# Side-chain changes in a nanobody designed against a YhcH/YjgK/YiaL family protein

A histidine on a helical turn marked one edge of the site on the target, a bacterial YhcH/YjgK/YiaL family protein. Beside it lay strands bearing aromatic and aliphatic side chains, bordered by loops with several charged residues.

Target sequence: MIVDTLANRHIYQSLSPRIATALAHLATTDFSQLPVGNYPLDGDNIFVIVNDYQTKPQSTEPFEVHQKYIDVQYVVSGEEEFGYLPLADQTPSKPYFDKHDYAEFDYESNKKNASYIQLKAGMFALFFPGDMHMPGTSDSPVAVRKVVIKVKI

Starting nanobody sequence: EVQLLESGGGEVQPGGSLRLSCAASGFTLGSYQMSWYRQAPGKQREWVSIINPAGYTLYAESVKGRFTISRDNAKNTLYLQMSSLRAEDTAVYYCARQEIGRYGSYLPGGFAYWGQGTLVTVKP

Predicted complex (target, then binder):
């Protein structure tokens, strides 16, 4: 898991060519002008998801993981907290579903082992396979515009 | 049950036109981002076009200016109008409903819902 400001993106460009492409896309695109939706950037290798939502209390949200794609999560406006812990031997509350590249883990069982981090406008997070993460939370509802770029491993 | 059924494929001469249809059932088509993909023999499936609920459209560079995605919400049907067809457009064409999850959690390109496809053959 990585958390940083977009201004520091150059530190992470050598991780992979697709991560470099995703970070450059974040730096060069005005996401305030794009409608909510999914936008292919490079075939099935890189997808861009623009989403608007209100944050929710932690106790209402599960942790999640992916196996085939890396998440590049970027806050355009608003702010949220995300929970993070390494995947080890936890039992999923929803088993991995290949079509969504997604598995789910119960909050109550995992909350004490997680770290919680603020993600503010202009910040991004990288979640690799094995990074359990619980995004989209705050104590009070906050309007968030978020970009999630899915990068194929 | 979500179902997608493509039709309108066939043989066509270079420079010709075809209109593909994708009949949707089990959901309201206009509430989801819908996509066309194609797969040529021996190649991976490639993205062709999208339309989102707001009516925003986007095209792969190889088809831009020649193909038009549209929908008829009253008929719950997605369309791909293809013109100026070339031999390289020969493929099986698929429509797909995109799933993203609440916070962009789901893989959009790993669609849970695909049609069976319709074959387009552009003669050399």
């Amino acid at each position: 898991m990585i958390v940083d400001t977009l201004a520091n993106r150059h530190i992470y460009q050598s991780l992979s060519p697709r991560i470099a492409t995703a970070l450059a896309h974040l730096a060069t695109t005005d996401f305030s002008q794009l409608p909510v939706g999914n936008y292919p950037l490079d075939g099935d290798n890189i997808f861009v998801i623009v989403n608007d939502y209100q944050t929710k209390p932690q106790s209402t949200e599960p942790f999640e993981v992916h196996q085939k794609y890396i998440d590049v999560q970027y806050v355009v406006s608003g702010e949220e907290e995300f929970g993070y812990l390494p995947l080890a031997d936890q039992t999923p509350s929803k088993p991995y579903f290949d079509k969504h590249d997604y598995a789910e883990f119960d909050y109550e069982s995992n909350k004490k082992n997680a770290s919680y981090i603020q993600l503010k406008a202009g910040m991004f997070a990288l979640f690799f396979p094995g990074d359990m993460h619980m995004p989209g939370t705050s104590d009070s509802p906050v309007a968030v515009r978020k970009v999630v770029i899915k990068v194929k491993i | 049950e979500v179902q997608l059924l493509e039709s309108g494929g066939g043989e066509v001469q270079p420079g010709g036109s075809l209109r593909l249809s994708c009949a949707a059932s089990g959901f309201t088509l206009g509430s989801y981002q819908m996509s066309w993909y194609r797969q040529a023999p021996g190649k991976q499936r490639e993205w062709v076009s999208i339309i989102n609920p707001a009516g925003y459209t986007l095209y792969a560079e190889s088809v831009k200016g020649r193909f038009t995605i549209s929908r008829d919400n009253a008929k719950n049907t997605l369309y791909l109008q293809m013109s100026s067809l070339r031999a390289e457009d020969t493929a099986v064409y698929y429509c797909a409903r995109q799933e993203i999850g609440r916070y962009g959690s789901y893989l959009p390109g790993g669609f849970a819902y695909w049609g069976q496809g319709t074959l387009v053959t552009v003669k050399p």

All structures and changes in binding came from computation, not experiment. Numbering ran sequentially along each chain, without an antibody scheme.

The starting binder's CDR2 lay against target P35 and Y39, while CDR3 reached from target Y53 across F47 and I49 to the histidine, H100. Each variant was built on and compared with the reference, the best design up to that point.

## 1. G109E

With G109E included, the binder was predicted to outbind the starting design. In CDR3, glycine had only grazed target F47, whereas glutamate rested against the ring, probably through its methylene groups. Binder E99 also gained a backbone hydrogen bond to target N38, although binder N52 lost its bond to target V36. The mutation was carried forward.

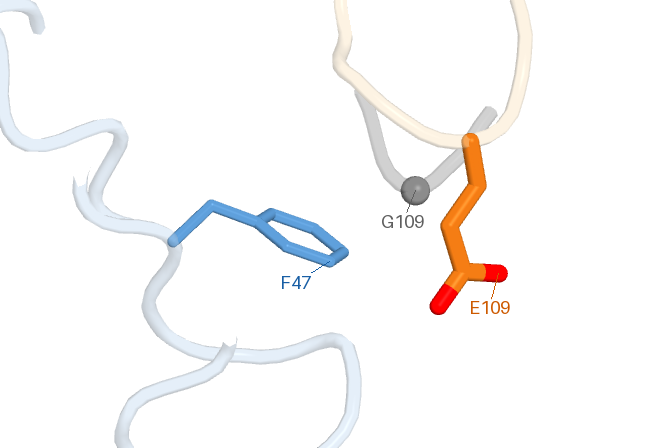
G109E beside target F47, with the old residue gray, the new side chain orange and the target blue. Only one of the repeated predictions is pictured each time, with dashes for its possible hydrogen bonds; only those that persist from model to model count as bonds in the text.

## 2. Y56F + Y103H + E109P

Introduced into the reference, Y56F + Y103H + E109P produced a large loss in predicted binding, and no reliable pose emerged. Binder Y56 had contacted target P35, and binder E109 target F47. Binder Y103 had sat among target Y53, P135 and G136, hydrogen-bonding to E61. The three effects could not be separated here.

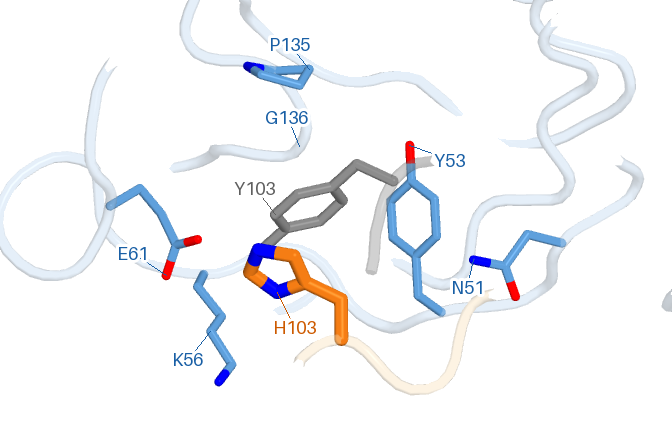
Y103H, overlaid on the earlier pose, near target Y53, E61, P135 and G136.

## 3. L29F

For the binder carrying L29F, modelled association was disfavored relative to the reference. Neither side chain at this CDR1 position touched the target consistently. Binder G101 lost a backbone hydrogen bond to target N51, but the contacts did not explain why.

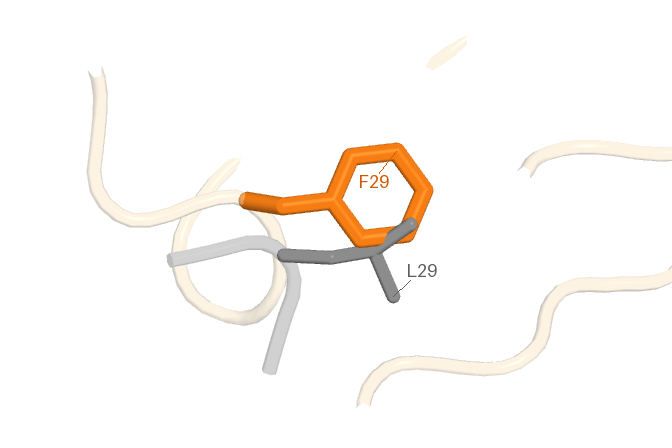
L29F, with no target residue close enough to draw.

## 4. L107G

The L107G variant was expected to bind far more weakly than the reference. The CDR3 leucine had lain against target Y69, H100 and D101, sharing a main-chain hydrogen bond with H100. The variant could not be placed reliably, perhaps because glycine removed packing and loosened this version of the loop.

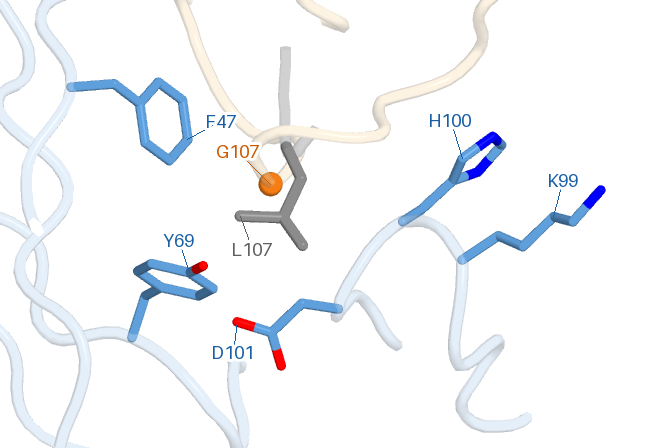
L107G near target Y69, H100 and D101.

## 5. Y103H

For Y103H, predicted binding was much lower, with no dependable pose. This mutation alone thus sufficed for a loss like that of variant 2. The smaller, more polar ring probably could not both cover target Y53 and P135 and reach E61 as tyrosine had.

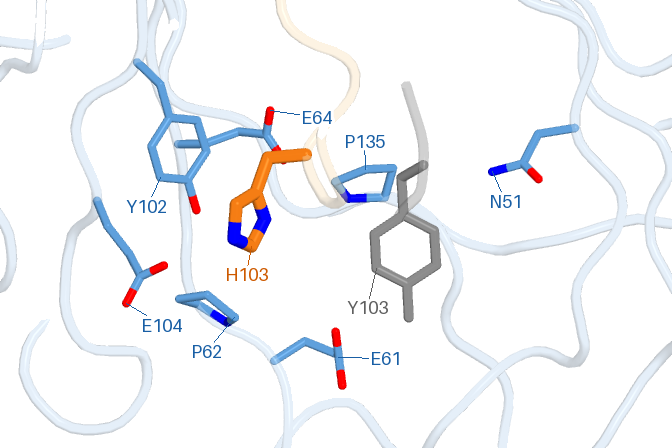
Y103H, overlaid on the earlier pose, near target E61, E64 and P135.

## 6. Y103K

Given Y103K, computed binding dropped steeply, and the bound arrangement was uncertain. Lysine could in principle pair with target E61, but its flexible chain was probably a poor substitute for a flat ring against target Y53 and P135.

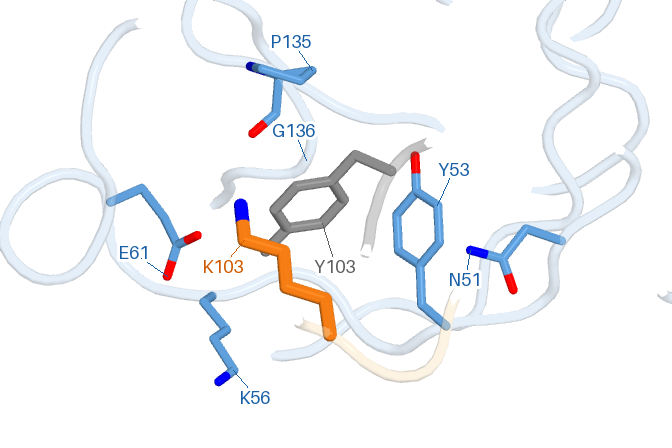
Y103K, overlaid on the earlier pose, near target Y53, K56, E61 and P135.

## 7. Q98I + G101P + L107G

With Q98I + G101P + L107G included in CDR3, the binder was predicted to outbind the reference. Binder I98 pressed against target N38, which glutamine had only brushed. Binder P101 added contact with target I49 and kept the backbone bond to target N51. Binder G107 lost leucine's packing but retained the main-chain bond to target H100.

Since L107G alone had been damaging, its partners apparently compensated, possibly through added packing and proline's stiffening of the loop. All three entered the reference.

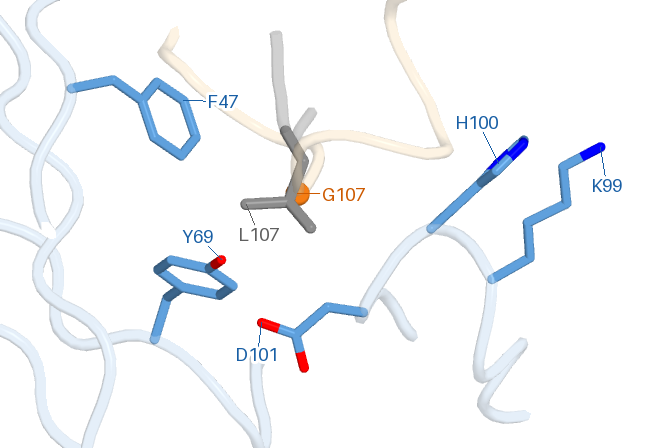
L107G near target F47, Y69 and H100.

## 8. T57I

Introduced into the reference, T57I produced no net change in predicted binding. Neither residue at this CDR2 position made lasting contact with the target. Neighboring binder Y56 gained contact with target L34 and Y39, while binder L58 left Y39. The mutation was not retained.

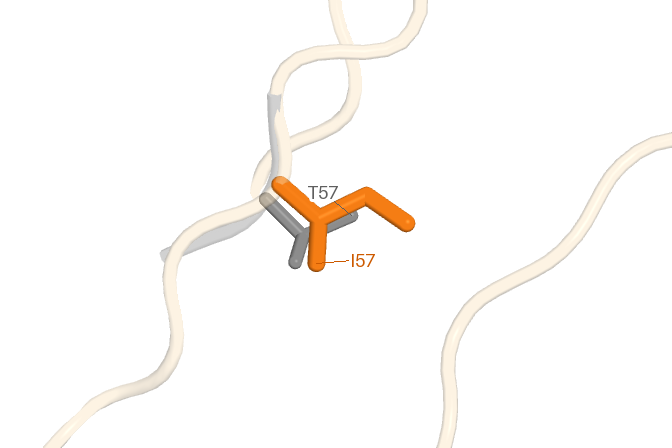
T57I, with no target residue near enough to show.

## 9. G104A

For the binder carrying G104A, modelled association was strongly disfavored. Alanine kept this CDR3 position's backbone bond to target K150 and added contact with target I49 and V148, while binder E109 left target K99. These contacts hardly explained so large a loss. The methyl group may have crowded the strands or strained a turn suited to glycine.

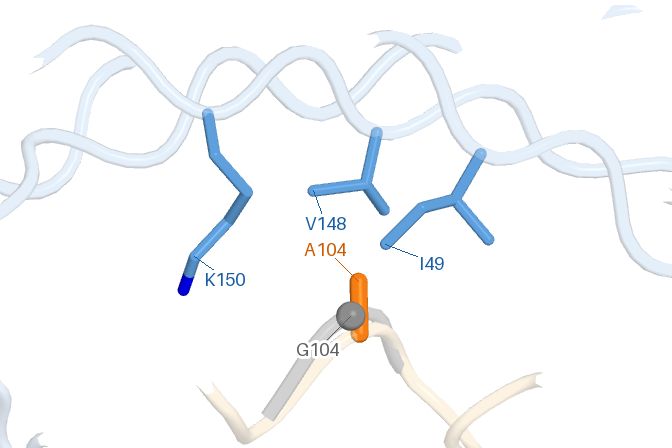
G104A near target I49, V148 and K150.

## 10. Y56M + R102H + G110I

The Y56M + R102H + G110I variant was expected to bind much more weakly, and it found no convincing pose. Binder R102 had lain along target Y53 and K56, despite the lysine's like charge, and hydrogen-bonded to the target Q54 backbone. Binder Y56 had covered target P35, and binder G110 had skimmed target K99 and H100. Any of the three could have contributed.

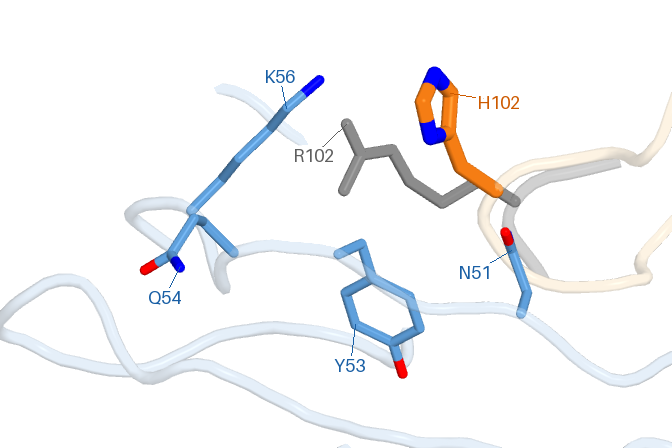
R102H near target Y53, Q54 and K56.

## 11. Q33N + L58W + P108Y

For Q33N + L58W + P108Y, computed binding was far lower, and placement was unreliable. Shortening binder Q33 may have broken its bond to the target N38 backbone. Larger rings may also have fitted poorly where binder L58 met target Y39 and binder P108 nestled among target D44, F47 and Y69.

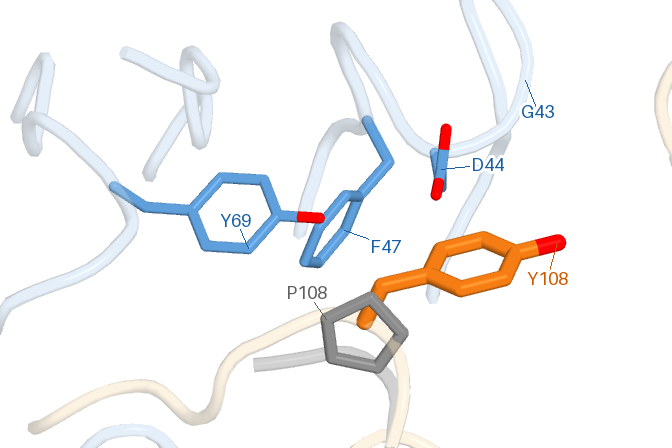
P108Y near target D44, F47 and Y69.

## 12. Y103N

Given Y103N, predicted binding dropped sharply. Asparagine still touched target P135 but lost Y53, G136 and the hydrogen bond to E61. A short amide apparently offered neither the surface nor the reach of tyrosine.

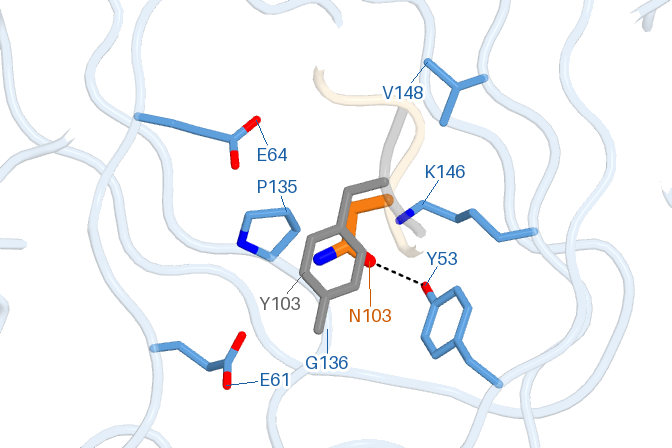
Y103N near target Y53, E61, P135 and G136.

## 13. Y106W

With Y106W included, the binder was predicted to outbind the reference. Both CDR3 side chains rested on target H100 and Y102, so the broader indole probably covered the same rings more fully. Elsewhere, binder Y56 gained target Y39, while binder I100 and P101 lost target N38 and I49, respectively. The mutation was carried forward.

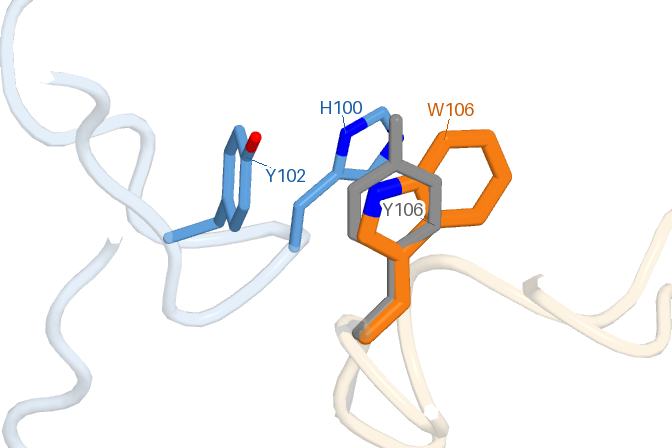
Y106W beside target H100 and Y102.

## 14. Y103L + S105W + E109W

Introduced into the reference, Y103L + S105W + E109W produced a large loss in modelled binding. Binder L103 kept tyrosine's packing partners but could not hydrogen-bond to target E61. Binder W105 touched target H100, giving up serine's bonds to target E64 and H66 and its contact with Y102. Binder W109 left target K99. These losses plausibly outweighed a new salt bridge between binder R102 and target E61.

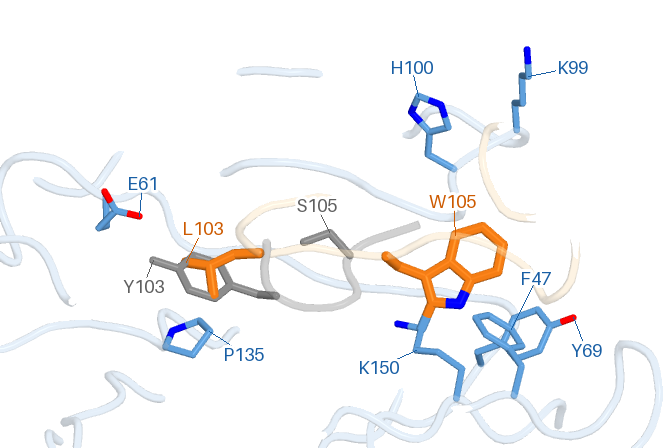
Y103L + S105W near target E61, H100, P135 and K150.

## 15. W106T

For the binder carrying W106T, predicted association was strongly disfavored. Threonine made only glancing contact with target F47, H100 and K150. It was probably too small to replace the indole across target H100 and Y102.

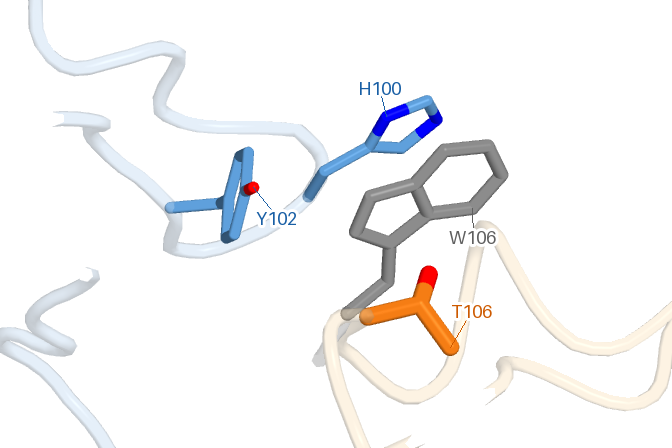
W106T beside target H100 and Y102.

## 16. W106F

The W106F variant was expected to bind more weakly than the reference. Phenylalanine still met target H100 and Y102, but binder G110 lost its main-chain bond to target K99. The loss was milder than with threonine, consistent with a preference for broad aromatic surface.

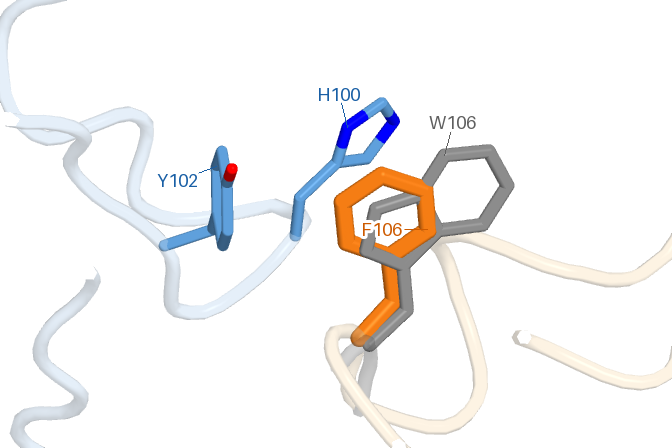
W106F beside target H100 and Y102.

## 17. E109W

For E109W, computed binding was much lower. Glutamate had lain against target K99, close to the like-charged D98, whereas tryptophan only brushed target D44 and K99. Contact with the oppositely charged lysine probably mattered more than relieving that repulsion. This mutation alone sufficed for a loss like that of variant 14.

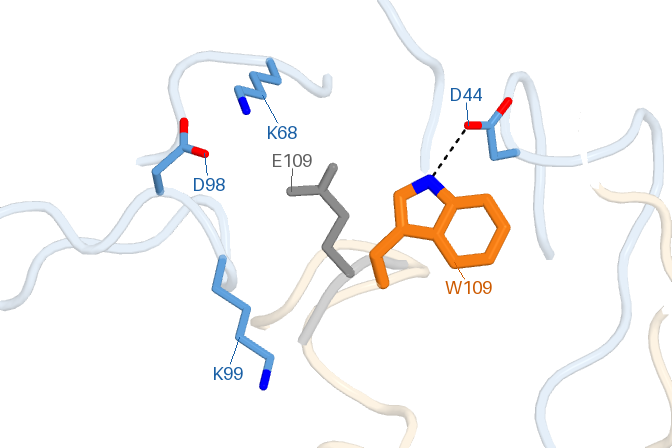
E109W near target D44, D98 and K99.

## 18. Y56E + Y103E + F111V

Given Y56E + Y103E + F111V, predicted binding dropped steeply, leaving no trustworthy pose. The binder lost three rings: Y56 from target L34, P35 and Y39, Y103 from its niche by target Y53, and F111 from target N38 and F47. Binder E103 may also have repelled target E61, though no single cause was isolated.

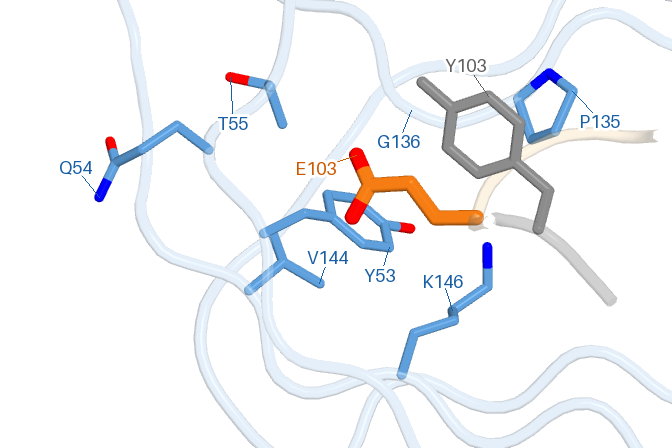
Y103E, overlaid on the earlier pose, near target Y53, P135 and G136.

## The resulting design and the target's preferences

The best design was variant 13, carrying Q98I + G101P + Y106W + L107G + G109E. It was predicted to bind far better than the starting nanobody, through a confidently modelled interface.

Final sequence: EVQLLESGGGEVQPGGSLRLSCAASGFTLGSYQMSWYRQAPGKQREWVSIINPAGYTLYAESVKGRFTISRDNAKNTLYLQMSSLRAEDTAVYYCARIEIPRYGSWGPEGFAYWGQGTLVTVKP

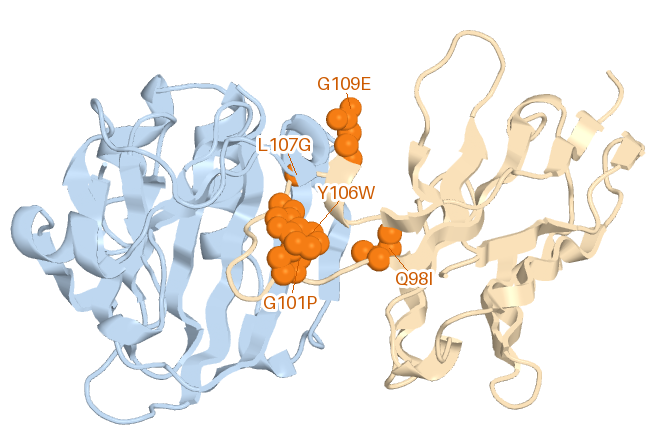
The final complex, with the target pale blue, the binder pale orange and side chains differing from the start as orange spheres.

The predictions favored an interface carried by CDR3, with two aromatic anchors. Binder position 103 called for tyrosine, with its ring against target Y53 and P135 and its hydroxyl reaching E61. Position 106 called for a broad ring, preferably tryptophan, over target H100 and Y102. Glycine suited binder position 104 beside target K150, and glutamate suited position 109 beside target K99. Binder I98, P101 and G107 were favored as a group. Binder Q33, Y56, L58, R102, S105, P108, G110 and F111 supplied further packing and hydrogen bonds, but were changed only in combinations.

The predictions argued against replacing binder Y103, shrinking W106, enlarging G104, placing tryptophan at 109 or phenylalanine at 29, or removing the leucine at 107 without the accompanying loop mutations.